Q: How can a minibinder cover a greasy helical surface while accommodating the charged side chains around it? The target is a DUF2383 domain-containing protein from Azospirillum, possibly just one domain of it.

Target: MSKTDCAAEIFNSAALHLDVVDEFIAIAQSKLNGATSEFTRDSLTDLLSGLTEQRETYRAVLATVQPVTALAA

Starting binder: KNLSKKQKLQALFAGKGGVIANILKFANRVVKHDPSKGKRADRIVSTFTSRINALLDIADKDPKATDAELTKGLVSILKDFFDDVLAL

Co-folded model of the target and the binder:
């Protein structure tokens, strides 16, 4: 089995993760804005913290393997 | 080279701290907060599981399904699950 195939699929998986994470950050933020229960707000804040950490992790992965010239466009 | 579409979706479940794991952690907090809602929670989890399995089936068997379509399907399933848990 090829480790090169794994590297390409890790990059594609990170891009897919980022797309999903960004969408769920927006959804969770919208729900937080409308939430009044202290428990619900605390739980949504914790979720947003975890999603934000995940977003930064996958951004770092993509920056490591992505050509810098894509940013110059 | 090519991970199957099913394997790409499964990778979203496997990551420690991934989006699915975070949503499941949130759901677990909500369910544990009010154990009297256990029957409703079981129904919500059952529906979620059924929809995920159906999506994985499409990813495995439908050559016309695109990554974008499968991602949208996953997000929709997760959003509905999230809304259901919030409504407990």
């Amino acid at each position: 089995m090829s480790k090169t195939d794994c590297a390409a699929e890790i990059f594609n998986s990170a891009a897919l993760h980022l797309d999903v994470v960004d969408e769920f950050i927006a959804i969770a933020q919208s729900k937080l804005n409308g939430a009044t229960s202290e428990f619900t707000r605390d739980s949504l804040t914790d979720l947003l913290s975890g999603l934000t950490e995940q977003r930064e992790t996958y951004r770092a992965v993509l920056a490591t393997v992505q050509p810098v010239t894509a940013l110059a466009a | 080279k090519n991970l199957s579409k099913k394997q790409k979706l499964q990778a979203l479940f496997a990551g420690k701290g991934g989006v699915i794991a975070n949503i499941l952690k949130f759901a677990n907090r909500v369910v544990k907060h009010d154990p009297s809602k256990g029957k409703r929670a079981d129904r919500i989890v059952s529906t979620f599981t059924s929809r995920i399995n159906a999506l994985l089936d499409i990813a495995d068997k439908d050559p016309k399904a695109t990554d974008a379509e499968l991602t949208k399907g996953l997000v929709s399933i997760l959003k509905d699950f999230f809304d259901d848990v919030l409504a407990l």

A: Its first and third helices lie against that surface. The structures and outcomes here all come from prediction, with no binding measured. Each mutant is compared with the template, the best design so far. Edited residues are the binder's, and the partners they touch are the target's.

Q: What does Asp83 to Leu do? The aspartate forms a salt bridge with Lys31.

A: Predicted affinity increases greatly, and this mutant becomes the template. Leu83 rests on Ile27, while binder Leu12 and Phe13 gain contacts with target His17. Covering nonpolar surface is probably worth more here than the salt bridge.

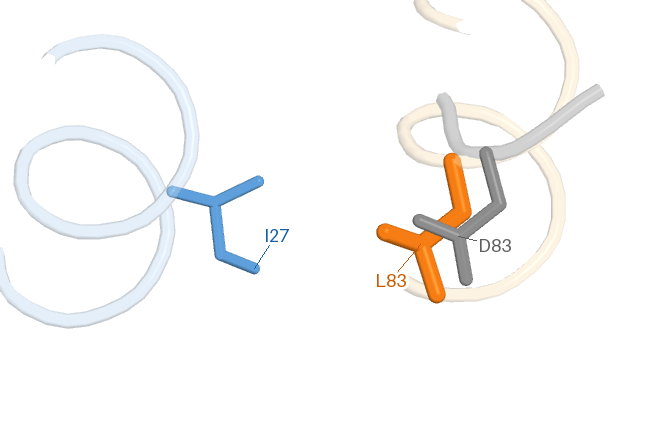
Asp83 to Leu near target Ile27, with the old binder overlaid on the new pose, the old side chain gray, the new orange and the target blue. Here and below, any dashes link polar atoms that lie close in one sampled model; the description keeps to bonds found in a majority of the models.

Q: And Asn22 to Glu? The asparagine lies against Gly50.

A: It ranks worse. Glu22 touches Gly50 and Leu51, but binder Leu83 loses target Ile27. A negative charge may be unwelcome beside this already acidic target helix.

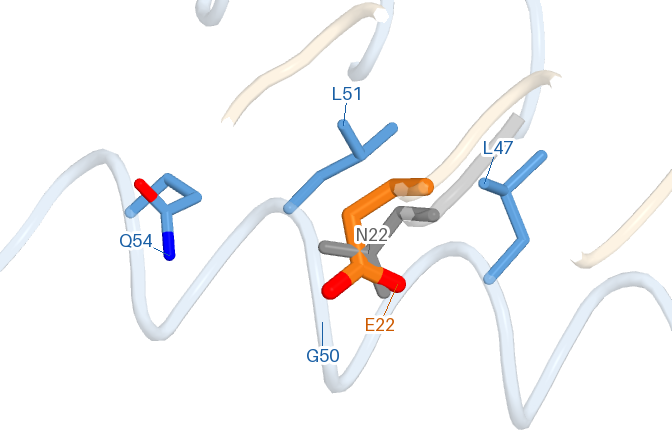
Asn22 to Glu, with target Leu47, Gly50, Leu51 and Gln54.

Q: What about Leu12 to Ile, Arg29 to Lys and Phe82 to Met? Leu12 touches Ser13, Leu16 and His17, Arg29 hydrogen-bonds to Ser43, and Phe82 meets Phe24, Ile27 and Leu47.

A: The mutant is predicted to bind far more weakly. Ile12 keeps only a backbone hydrogen bond to His17, Lys29 switches to Asp46, and Met82 touches Phe24 and Ala28. Lost packing at position 12 may contribute, though no edit is isolated.

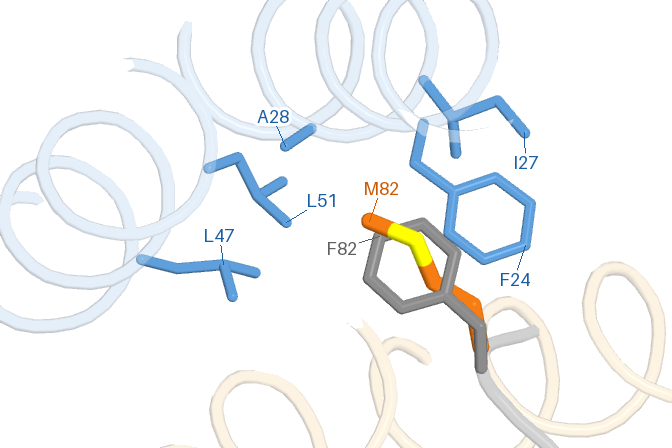
Phe82 to Met amid target Phe24, Ile27, Ala28 and Leu47.

Q: Take Phe13 to Thr, Ile23 to Val and His33 to Met. Phe13 contacts His17 and Val20, Ile23 meets Phe24, and His33 meets Phe39.

A: These are predicted to be strongly deleterious together. Val23 and Met33 keep their partners, whereas Thr13 has no lasting contact. Smaller side chains at 13 and 23 plausibly bury less nonpolar surface.

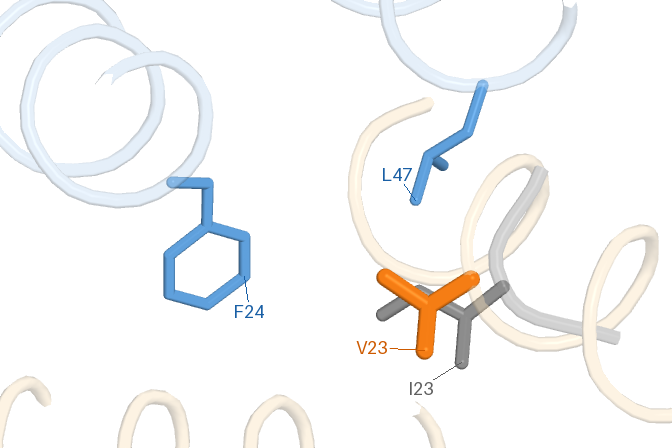
Ile23 to Val beside target Phe24 and Leu47.

Q: How do Asn22 to Ser, Phe26 to Tyr and Lys72 to Glu fare? Asn22 touches Gly50, Phe26 covers Ser43, Leu44 and Leu47, and Lys72 has no stable partner.

A: The combination is predicted to be neutral, so the template stays. Ser22 and Tyr26 keep the same neighbours and Glu72 remains free, which may explain why.

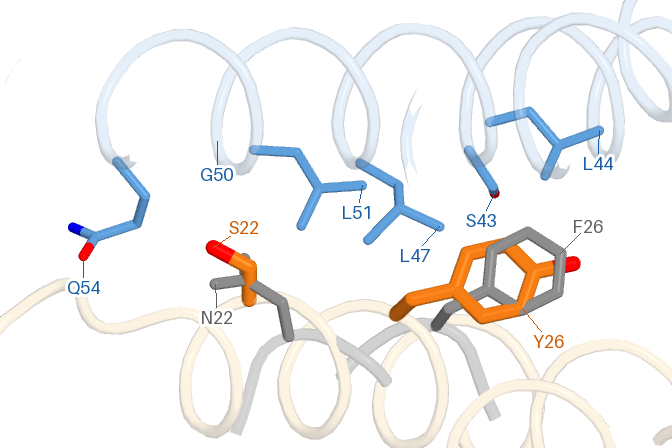
Phe26 to Tyr and Asn22 to Ser along target Ser43, Leu44, Leu47 and Gly50.

Q: Lys79 lies along Glu23 and Phe24 and forms a salt bridge with that glutamate. What about Lys79 to Thr?

A: Predicted affinity decreases sharply. Thr79 touches Ile27 instead, and binder Phe13 loses its contacts. A short, branched side chain probably cannot reach across Glu23 and Phe24.

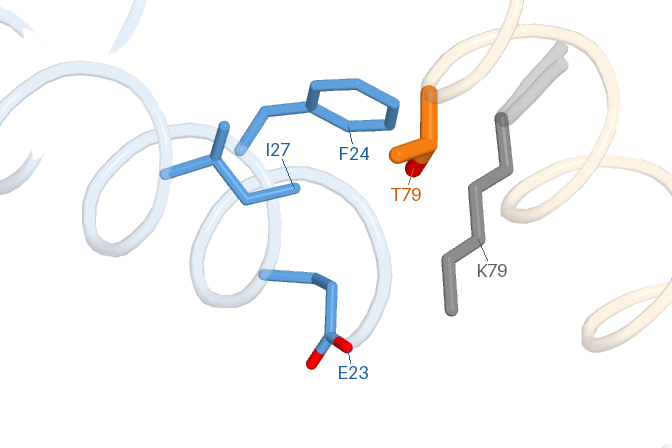
Lys79 to Thr, with target Glu23, Phe24 and Ile27.

Q: And Phe13 to Leu, Asn22 to Ser and Asn28 to Asp? Phe13 sits on His17 and Val20, Asn22 sits on Gly50, and Asn28 is unengaged.

A: This mutant ranks worse. Leu13 and Asp28 hold no partner, Ser22 only grazes the target, and binder Leu12 loses its hydrogen bond to target His17. Since Ser22 also appears in a neutral mutant, the lost ring or the added charge is the likelier cause.

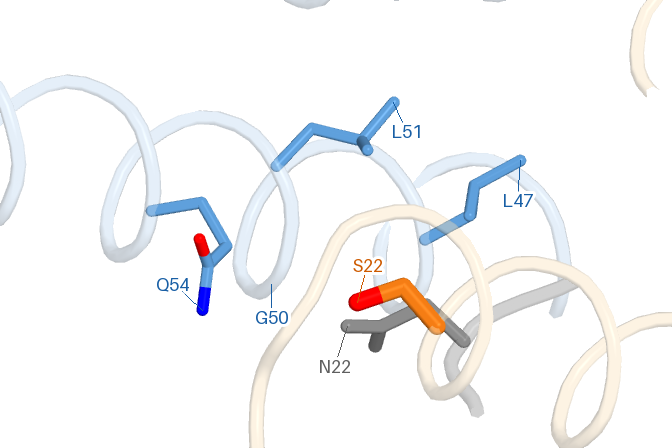
Asn22 to Ser near target Leu47, Gly50 and Leu51.

Q: What of Lys1 to Ser, Gln10 to Glu and Phe26 to Tyr? Lys1 brushes Met1, Gln10 has no regular partner, and Phe26 covers Ser43, Leu44 and Leu47.

A: The mutant is predicted to bind more tightly, and all three edits enter the template. Ser1 brushes Glu9, Glu10 stays free, and Tyr26 covers the same patch. Binder Leu86 gains a backbone hydrogen bond to target Lys31, but the contacts don't reveal which edit helps.

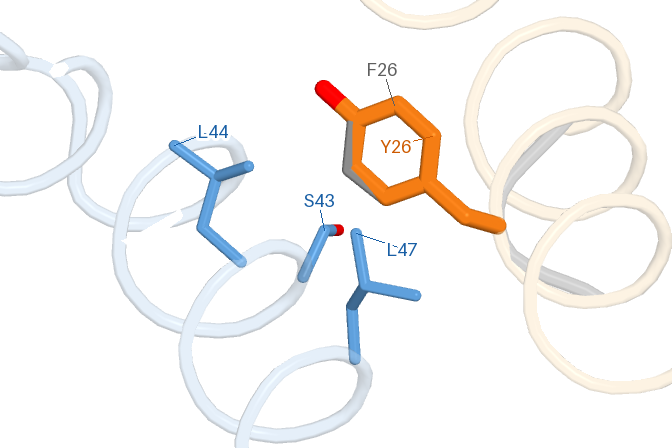
Phe26 to Tyr against target Ser43, Leu44 and Leu47.

Q: Consider Arg29 to Thr, His33 to Met and Leu86 to Ile. The old residues meet Ser43, Phe39 and Lys31, respectively.

A: Together they are predicted to weaken binding greatly. Thr29 and Met33 touch Phe39, and Ile86 adds Ile27. The hydrogen bond to Ser43 disappears, as does binder Lys25's salt bridge to target Asp46. Those polar losses may matter, but no single edit can be blamed.

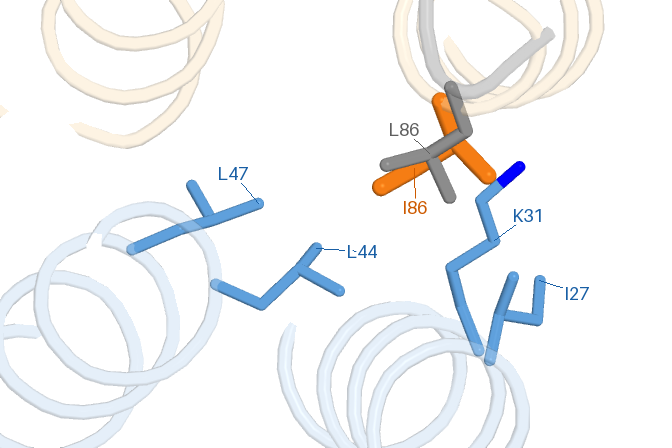
Leu86 to Ile, with target Ile27, Lys31, Leu44 and Leu47.

Q: Lys16 makes no persistent contact. What does Lys16 to Phe do?

A: It is predicted to be beneficial and is carried forward. The ring settles on His17 and Val20, while binder Gly15 gains a backbone hydrogen bond to target Tyr58. An aromatic face probably covers this patch better than a flexible, charged chain.

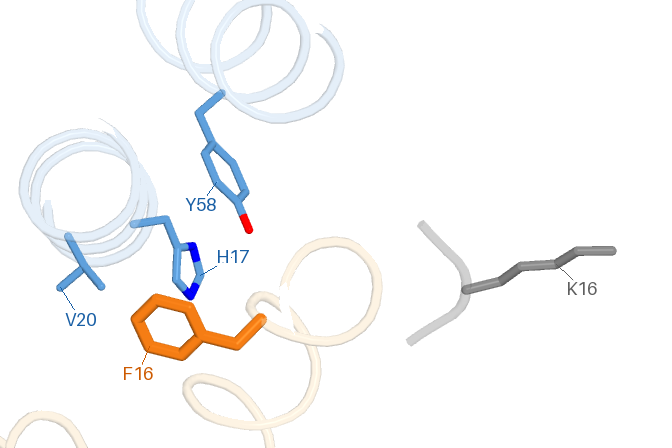
Lys16 to Phe near target His17, Val20 and Tyr58, with the old binder overlaid on the new pose.

Q: Gln7 also lacks a partner. And Gln7 to Glu?

A: Predicted affinity is essentially unchanged, presumably because Glu7 doesn't engage the target either.

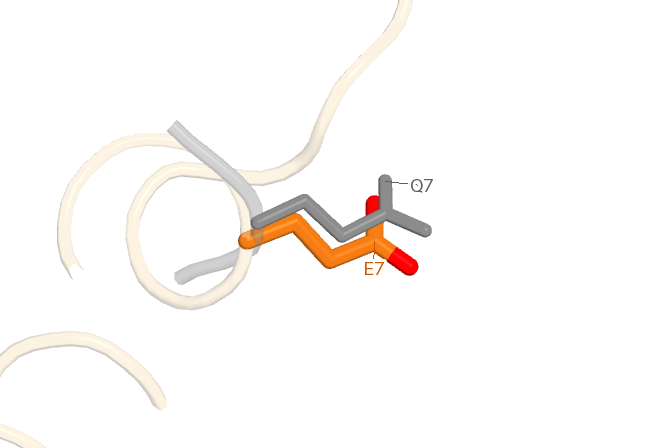
Gln7 to Glu, with no target residue near enough to draw.

Q: How about Asn2 to Ser, Lys8 to Arg and Asn22 to Lys? Asn2 touches Met1, Lys8 is free, and Asn22 hydrogen-bonds to the backbone of Gly50.

A: The mutant ranks level with the template. Ser2 skims Met1, Arg8 stays free, and Lys22 lies on Gly50 and pairs with Glu53. That salt bridge may simply offset the lost hydrogen bond.

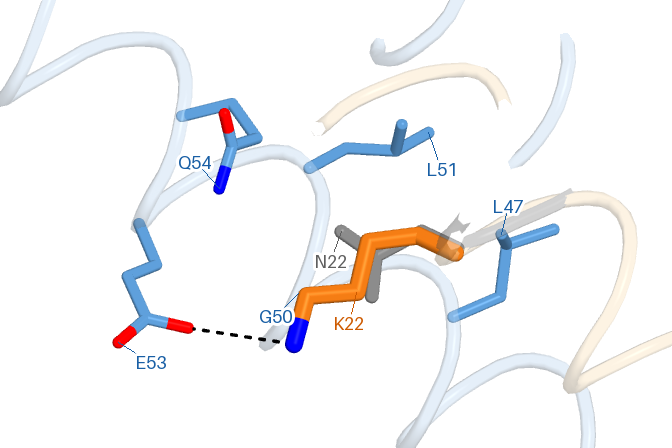
Asn22 to Lys beside target Gly50, Leu51 and Glu53.

Q: Phe82 now contacts Phe24, Ile27 and Leu51. What happens with Phe82 to Leu?

A: It is predicted to be neutral. Leu82 retains Phe24 and Ile27, and binder Val19 picks up target Leu51, perhaps compensating.

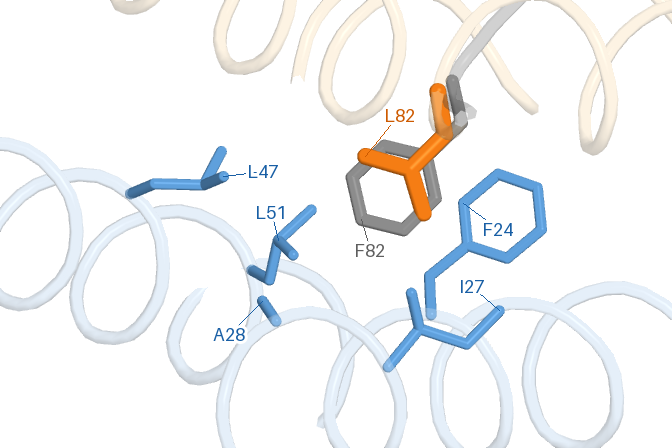
Phe82 to Leu among target Phe24, Ile27 and Leu51.

Q: And His33 to Ile, where the histidine leans on Phe39?

A: It ranks about the same. Ile33 also leans on Phe39, suggesting that this contact needs no ring.

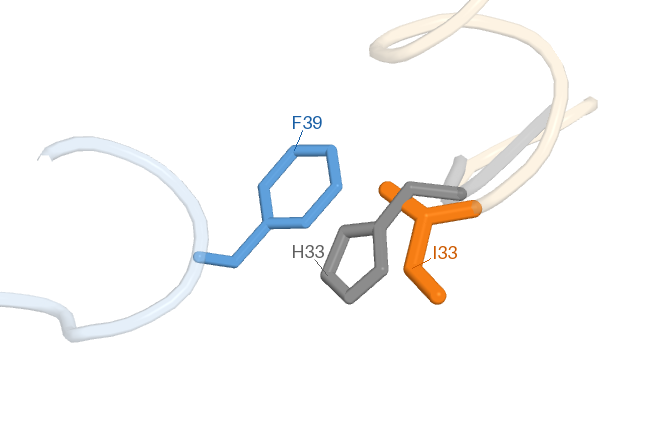
His33 to Ile next to target Phe39.

Q: What about Lys79 to Phe, given the lysine's salt bridge to Glu23 and contact with Phe24?

A: Predicted affinity holds steady. Phe79 spans Val20, Glu23 and Phe24 without a salt bridge. Set beside the threonine mutant, this suggests that reach matters more than charge.

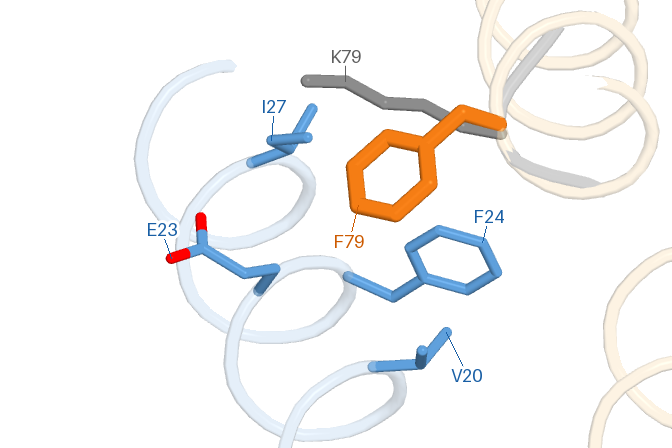
Lys79 to Phe, with target Val20, Glu23, Phe24 and Ile27.

Q: How does Phe82 to Asp fare, replacing the ring that meets Phe24, Ile27 and Leu51?

A: It is predicted to be neutral. Asp82 touches only Phe24, while binder Leu86 gains target Ile27. A charge among nonpolar groups is usually costly, and the contacts don't really explain this tolerance.

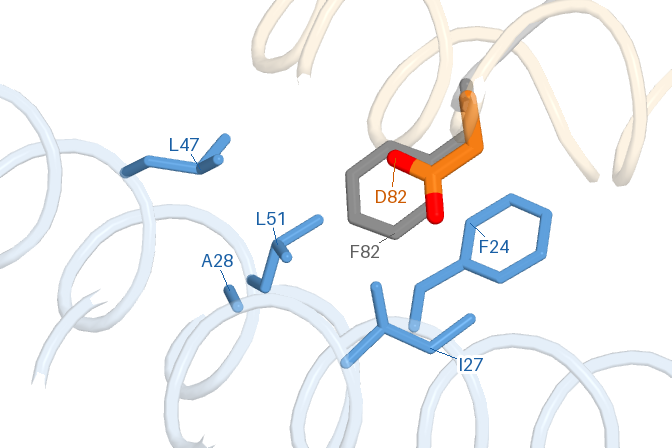
Phe82 to Asp near target Phe24, Ile27 and Leu51.

Q: And Gly15 to Ala, Arg29 to Gln and Leu78 to Val? Gly15 has its backbone hydrogen bond to Tyr58, Arg29 bonds to Ser43, and Leu78 touches Phe24.

A: The ranking hardly moves. Ala15 keeps its bond and adds His17, Gln29 hydrogen-bonds to Asp46, and Val78 still reaches Phe24. One polar contact may substitute for another at position 29.

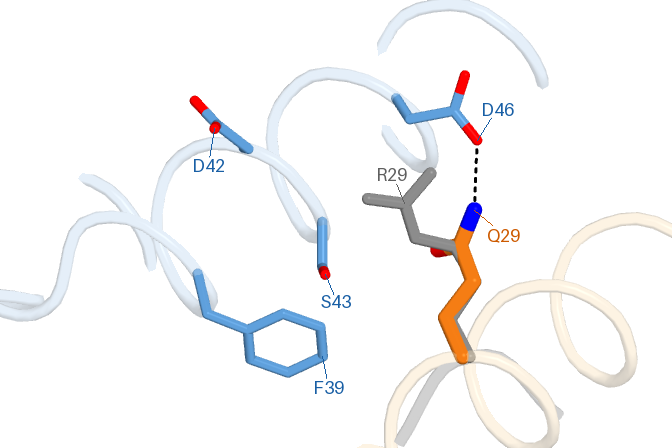
Arg29 to Gln, with target Phe39, Asp42, Ser43 and Asp46.

Q: Which design ranks best overall?

A: The template carrying Lys1 to Ser, Gln10 to Glu, Lys16 to Phe, Phe26 to Tyr and Asp83 to Leu. It ranks far better than the start, and its interface is predicted with confidence.

Its sequence: SNLSKKQKLEALFAGFGGVIANILKYANRVVKHDPSKGKRADRIVSTFTSRINALLDIADKDPKATDAELTKGLVSILKDFFLDVLAL

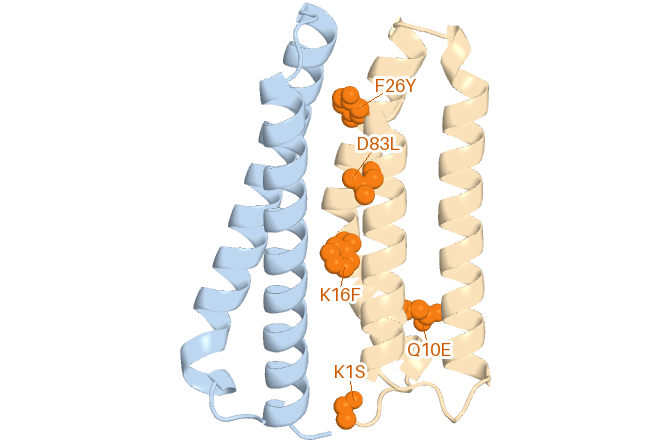
The whole final complex, target pale blue and binder pale orange, with side chains that differ from the start as orange spheres.

Q: What does this target want from a binder?

A: The predictions favor broad nonpolar coverage, most clearly binder Leu83 on target Ile27 and binder Phe16 on target His17 and Val20. Between them, binder Val19, Ile23 and Leu78 surround target Phe24, and an aromatic ring at binder position 26 covers target Leu44 and Leu47. Position 79 appears to need a side chain long enough to span target Glu23 and Phe24.

Combined edits suggest, less firmly, keeping binder Leu12, Phe13 and Ile23, plus a hydrogen-bonding residue at 29 that reaches target Ser43 or Asp46. Binder positions 7, 33 and 82 tolerate the single edits tried. The predictions argue against glutamate at 22, threonine at 79 and aspartate at 83.